Our starting design is a helical minibinder that lays its first two helices against a LytTR family transcriptional regulator from Bacillota. Every effect on binding described here, like every structure, is a computer prediction rather than a measurement.

Here is the target: MSCDDIVYFEKKGRQAVIHTISENFKANMTTEEIWKQLDDKVFAHIHVSYIINLGHIRAIDGDEVVMDNEERLLIARSHKQNLKEKHMEFVRRMV

And here is the starting binder: MDRKVKAYLEMFKDAIEAYKEAKKEGDEEVVEQAFQTMKDSILEIKELYKESPNSPEVRKAIAEIKKALKDLGLIDELFKEDNQ

This is the structural model for those sequences.
């Protein structure tokens, strides 16, 4: 049991799946409830059901984001520009 | 093509579930977010249809979308492109 960095949250009904580098966990919270507690400078929606950690983005490739755990997640068209802007701002803040 | 059709259909199905939950709980912000994700996924599938209108996978996805929207009373609002 280790506290790995969170890669993304996935909505599963009234629960959320927390995807980490090593293990996945279920929380008895909705992703909407989780979002209200997250730093919006570190996390972003890519559509209504997925919240990703900007610090774990390996690449943005067209309509997909490649995460550090090698998963490729689709970005809803209306979220593409916002994600790119937030990621650019995140990277600048880490320098 | 089959990966993108499947992925956009799953995005749509996820948005349908989020919409239903948000409507039940009265969370209008999430209702709007789910609605936008539905619109995004439908648009992508319509574009795939234009590229491959005879694809069985694309036609199945459109049928599933139409059925889900009809069951929710959203077909005219979100899938109104045809005048047939």
């Amino acid at each position: 049991m280790s506290c790995d960095d969170i890669v993304y949250f996935e909505k599963k009904g009234r629960q959320a799946v927390i995807h980490t580098i090593s293990e996945n966990f279920k929380a008895n919270m909705t992703t909407e409830e989780i979002w209200k507690q997250l730093d919006d400078k570190v996390f972003a929606h890519i559509h209504v059901s997925y919240i990703i950690n900007l610090g774990h983005i390996r690449a943005i490739d067209g309509d997909e984001v490649v995460m550090d755990n090698e998963e490729r997640l689709l970005i809803a068209r209306s979220h593409k520009q916002n994600l790119k802007e937030k990621h650019m701002e995140f990277v600048r803040r880490m320098v | 093509m089959d990966r993108k059709v499947k992925a956009y259909l799953e995005m749509f199905k996820d948005a349908i579930e989020a919409y239903k939950e948000a409507k039940k709980e009265g969370d209008e912000e999430v209702v709007e977010q789910a609605f936008q994700t539905m619109k995004d996924s439908i648009l992508e599938i319509k574009e795939l249809y234009k590229e491959s209108p005879n694809s069985p996978e694309v036609r199945k996805a459109i049928a599933e979308i139409k059925k889900a929207l009809k069951d929710l009373g959203l077909i005219d609002e979100l899938f109104k492109e045809d005048n047939q």

On helix 1, the binder's A7, Y8 and M11 gather around target L74, with salt bridges toward either end. On helix 2, Q33, A34 and T37 cover target V48, while E44 and E47 pair with target R77. This design is our current lead until a mutant beats it.

We begin with Q36N/L43E, which on this prediction would weaken binding. Both replacements are on helix 2. The shorter N36 falls away from target S78, and E43, despite its complementary charge, only grazes target R77, where leucine used to rest. We keep the starting design.

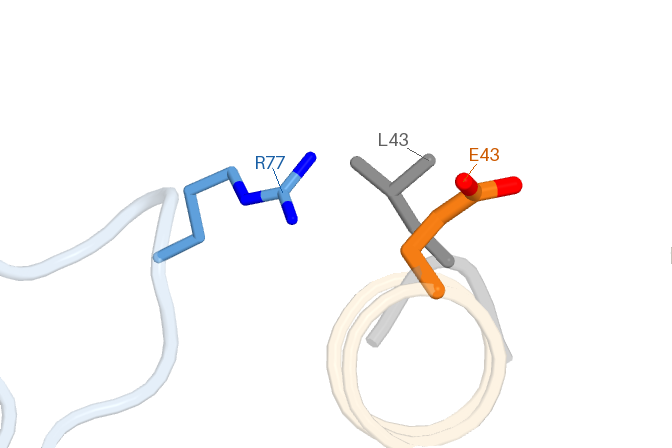
L43E beside target R77, with the old side chain gray, the new one orange and target residues blue. Throughout, dashed lines are the polar contacts of just the one model drawn; the text counts only contacts that most of the models share.

For D14A/T37D, predicted affinity is improved. On helix 1, A14 makes a backbone hydrogen bond to target S49. On helix 2, D37 keeps threonine's contacts with target H47 and V48 and adds a hydrogen bond to H79, a natural partner for a carboxylate. The binder's M11 and D40 gain backbone hydrogen bonds too. We cannot divide the credit, and both replacements enter the current lead.

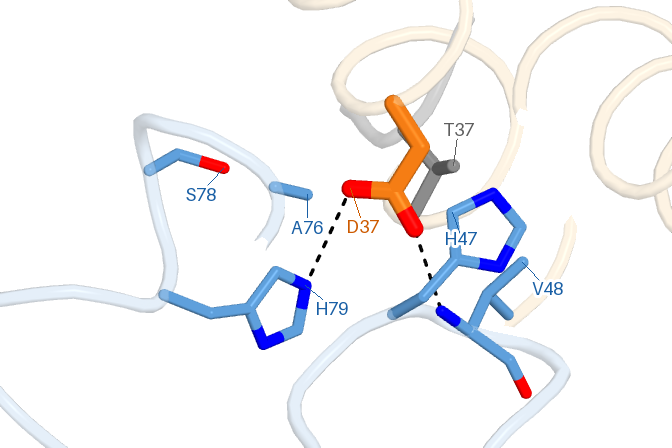
T37D among target H47, V48, A76, S78 and H79.

The M11Q/E21N/L43Y/E44I mutant is expected to bind far less tightly than the current lead. It has no reliable placement on the target, so we can only ask what was removed: methionine against target H47, L74 and A76, and the acids that paired with target K11, R14 and R77. Any of these losses could matter.

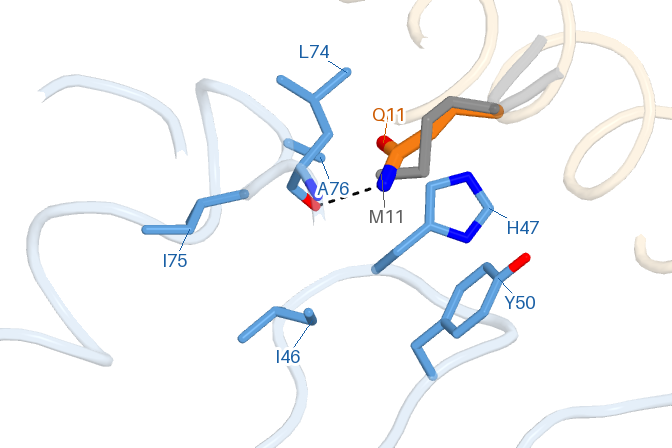
M11Q near target H47, Y50, L74 and A76.

Now we alter the binder by Q33M/N54E, and its modelled grip tightens. Glutamine 33 lay against target V48 alone, whereas methionine also reaches H45 and H79. A flexible, nonpolar chain plausibly suits that valine and those rings. Loop position 54 stays off the target, making M33 the likelier cause, and both are carried forward.

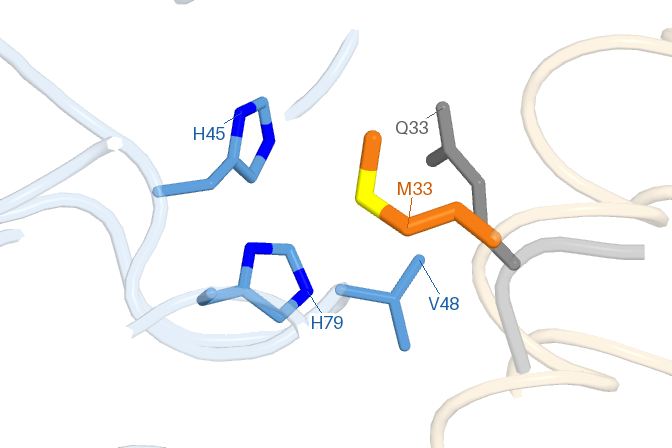
Q33M with target H45, V48 and H79.

As far as binding goes, R3Y/E21A is predicted to be about neutral. On helix 1, Y3 gains a hydrogen bond to target E64, while A21 gives up the salt bridge to target K11. The effects may cancel, or both may be small. The current lead stays.

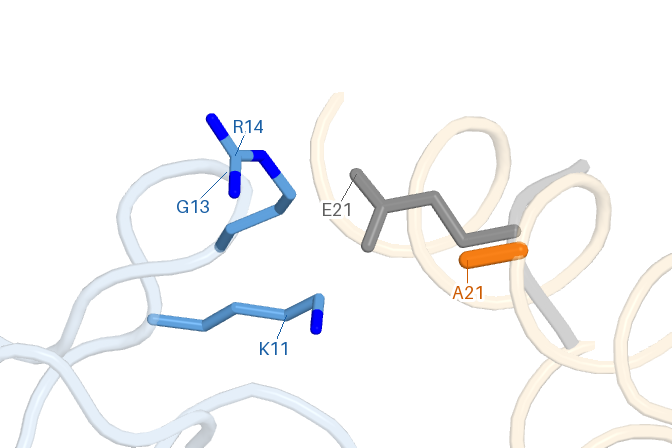
E21A near target K11, G13 and R14.

Checked in silico, M33K/L43M looks like a downgrade. K33 still meets target V48 but loses H45 and H79, while M43 leans on target R77 as leucine did. That suggests a charged tip serves the histidine patch less well than methionine.

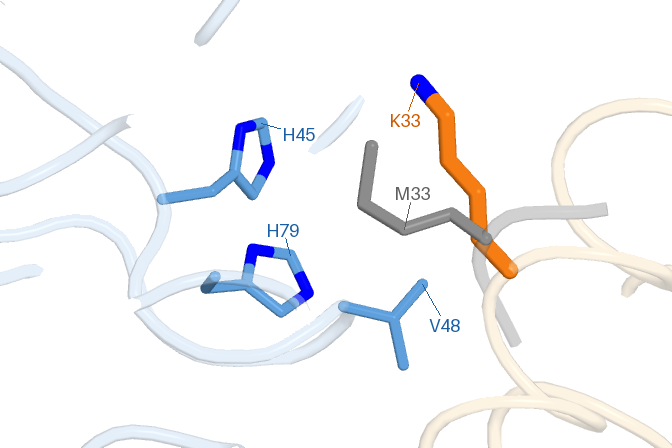
M33K with target H45, V48 and H79.

On this prediction, D37E/L43M would make binding much weaker. E37 keeps aspartate's hydrogen bonds and even reaches target A76. But over on helix 1, M11 loses target H47, and K4 loses its salt bridge to target D63. Perhaps the extra carbon pushes the binder out of its seat, although L43M may contribute.

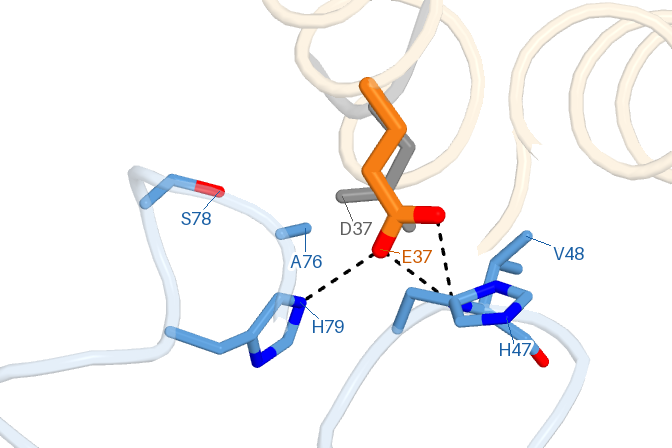
D37E among target H47, V48, A76, S78 and H79.

With M33W/E47Y, computed affinity is severely compromised. Tryptophan holds target H45 but misses V48 and H79, so a rigid ring seems a poorer fit than methionine. Farther along helix 2, Y47 trades the salt bridge with target R77 for a glancing touch.

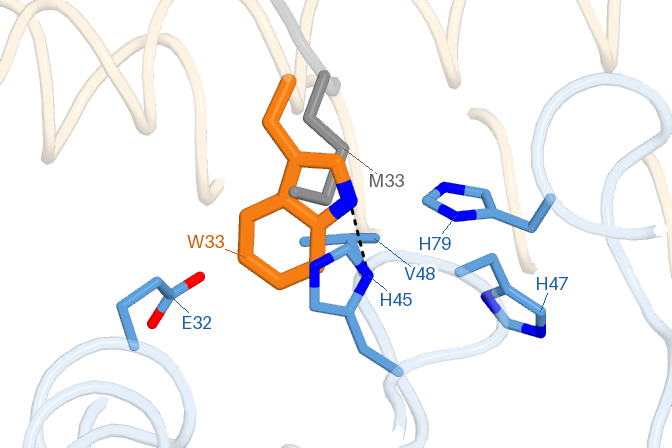
M33W near target H45, V48 and H79.

The A15P/A18L/V30A/L43Y mutant is predicted to bind far more weakly than the current lead. No dependable arrangement emerges. The binder's A15 and A18 lay close to target V48, where proline could disrupt helix 1 and leucine adds bulk. The replacements also trim V30, which touched target E32, and put a ring beside target R77.

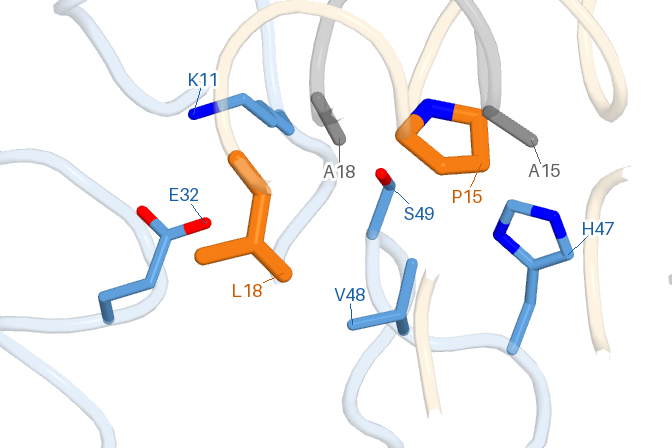
A18L and A15P near target K11, H47, V48 and S49.

Change the binder by M11Q/A14H/V30R/E47Q, and its modelled hold loosens greatly, leaving the docking uncertain. Once more, a polar amide replaces methionine at a largely nonpolar patch. We have also enlarged the residues facing target S49 and E32 and neutralized a partner of target R77, so the blame cannot be assigned.

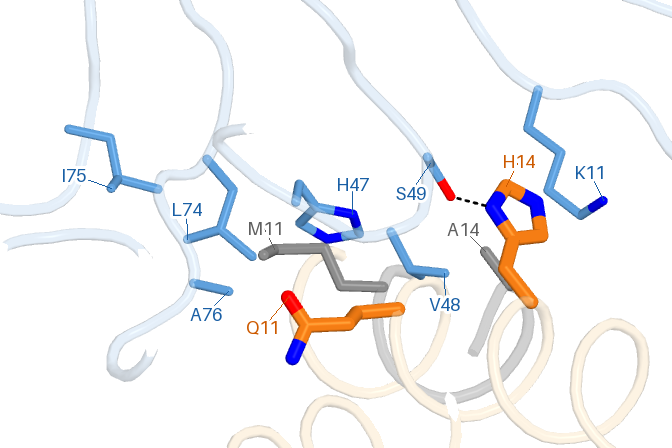
M11Q and A14H near target H47, S49, L74 and A76.

For binding, R3Y/M11S/A18Y/D37Y is expected to be highly detrimental. The complex cannot be placed with confidence. Serine is probably too short to cover target L74 and A76, and tyrosines at 18 and 37 could crowd target V48. R3Y appeared in a neutral mutant earlier, so it is the least suspect.

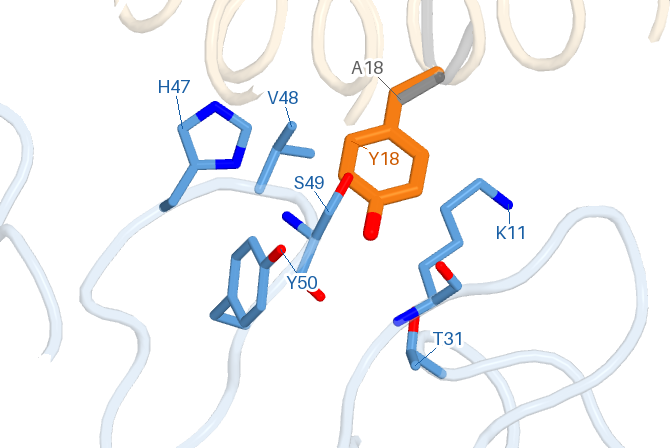
A18Y, laid onto the earlier design's pose, near target K11, H47, V48 and S49.

In silico, M11F/A18L/Q36P/E44Y comes out as a major downgrade. F11 actually extends methionine's contacts to target Y50 and I75, and L18 keeps alanine's partners. However, P36 loses target S78, Y44 cannot form a salt bridge with target R77, and the binder's M33 slips off both histidines. Proline may be distorting helix 2, so phenylalanine cannot be judged alone.

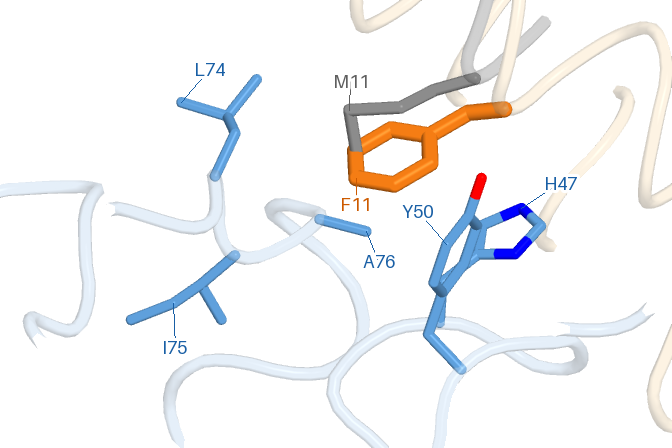
M11F among target H47, Y50, L74, I75 and A76.

The prediction for A14Y/A34V/D37G/E47D is much weaker binding, with no trustworthy pose. Glycine removes the side chain that bonded to target H79. Y14 and V34 add bulk near target S49 and V48 respectively, where alanines may have allowed a close approach, and D47 shortens the acid facing target R77.

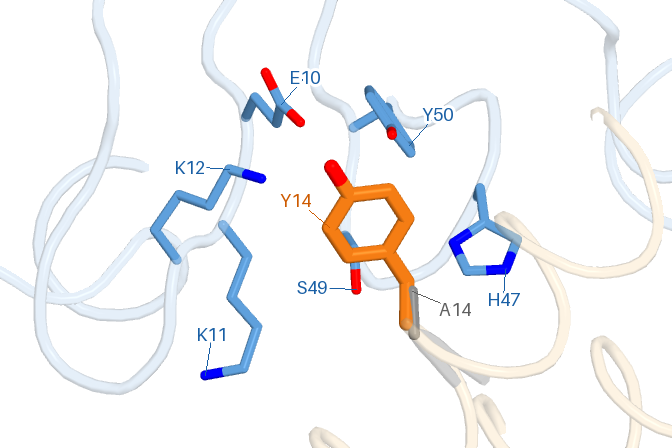
A14Y, laid onto the earlier design's pose, near target K11, H47, S49 and Y50.

For A7V/V31T/A34G/E47D, modelled affinity is improved. V7 offers more nonpolar surface to target L74, G34 only brushes target V48, and T31 stays clear of the interface. D47 keeps the salt bridge to target R77, so it probably did not sink the previous mutant. Meanwhile the binder's L43 leaves R77 and Q36 loses a hydrogen bond to target S78. The contacts do not clearly explain the gain, but all four replacements join the current lead.

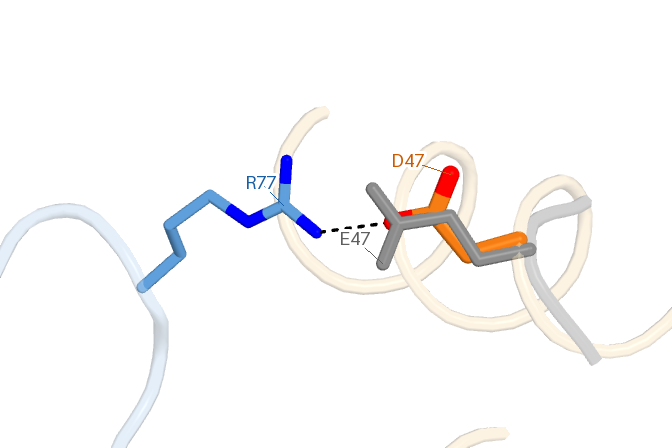
E47D beside target R77.

The Y8W/M11R/A15R/E25K mutant is computed to bind far less tightly than the current lead, and its position is unresolved. All four replacements are on helix 1. W8 lacks the hydroxyl of the tyrosine that bonded to target D63, the arginines bring charge and bulk toward target L74 and V48, and K25 would likely repel its former partner, target R14.

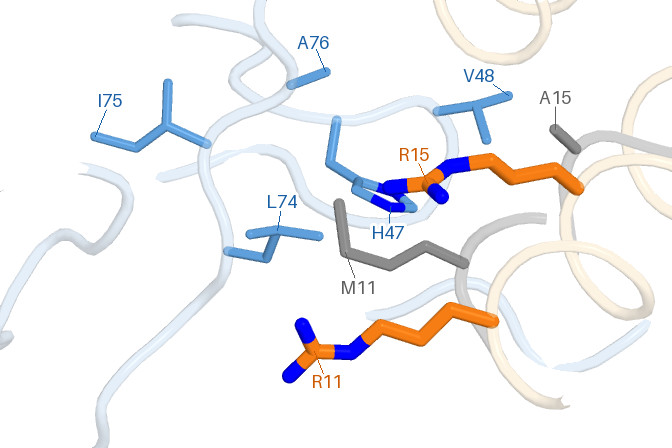
M11R and A15R near target H47, V48, L74 and A76.

We alter the binder by D27N/E29D, and its predicted grip stays about as it was. In the loop, N27 removes a negative charge near target E32, while position 29 remains out of contact. Any repulsion at this edge seems to cost little, and we keep the current lead.

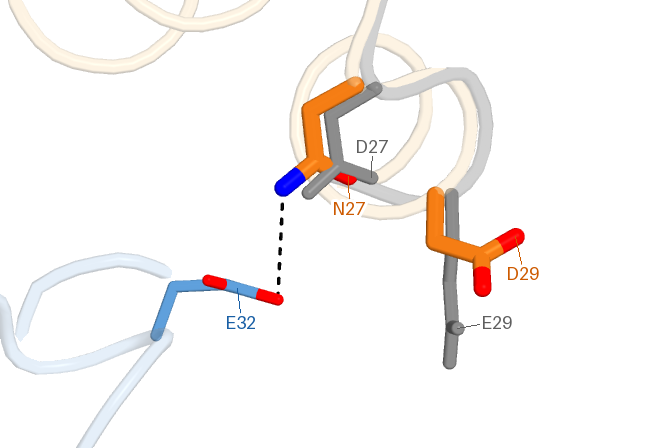
D27N and E29D near target E32.

As for binding the target, K4G/A15D/E21M/E25M is predicted to be very damaging. No settled complex appears. Glycine and the methionines cannot keep the salt bridges to target D63, K11 and R14, and D15 puts a charge close to target V48. Losing E21 was tolerated earlier, so the other replacements, or the combined loss, are likelier causes.

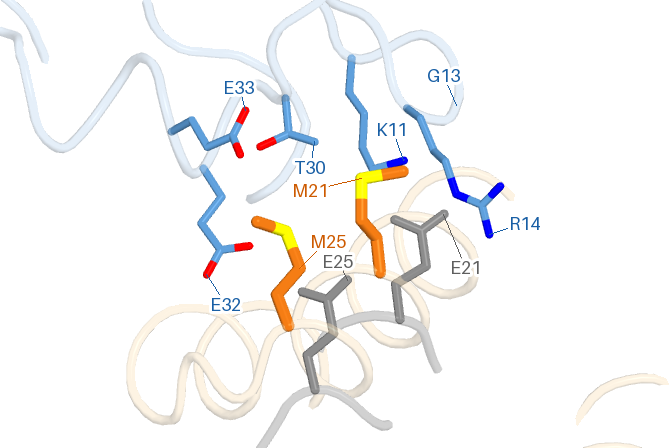
E21M and E25M near target K11, G13 and R14.

The best design overall is therefore A7V/D14A/V31T/Q33M/A34G/T37D/E47D/N54E. It is predicted to bind far better than the start, through a confidently modelled interface.

Here is its sequence: MDRKVKVYLEMFKAAIEAYKEAKKEGDEEVTEMGFQDMKDSILEIKDLYKESPESPEVRKAIAEIKKALKDLGLIDELFKEDNQ

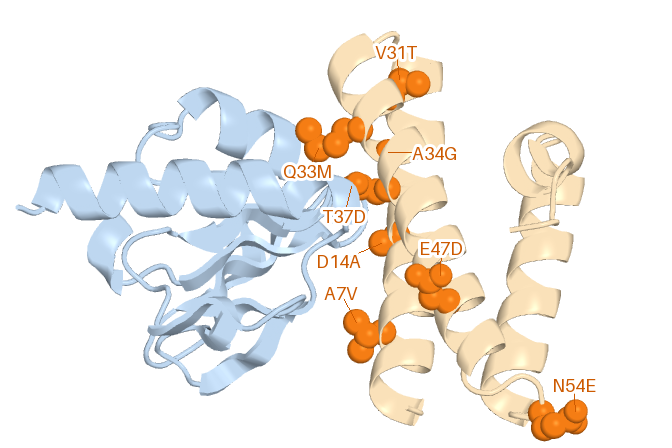
The whole final complex, with the target pale blue, the binder pale orange and side chains that differ from the start as orange spheres.

So what does this target want? Bearing in mind that replacements always came in groups, the predictions favor nonpolar cover for target L74 and A76, supplied by binder V7, Y8 and M11. They favor a flexible methionine at 33 across target H45, V48 and H79, and a short acid at 37 that bonds to H79 and the V48 backbone. Binder positions 14, 15, 18 and 34 appear best kept small.

Around that center, the favored design matches charges: binder R3 and K4 face target E64 and D63, binder E21 and E25 face target K11 and R14, and binder E44 and D47 face target R77, with binder D40 bonding to R77 and S78.

The predictions argue against polar or charged residues at 11, lysine or tryptophan at 33, anything longer than aspartate at 37, prolines inside the interface helices, and stripping several salt bridges at once.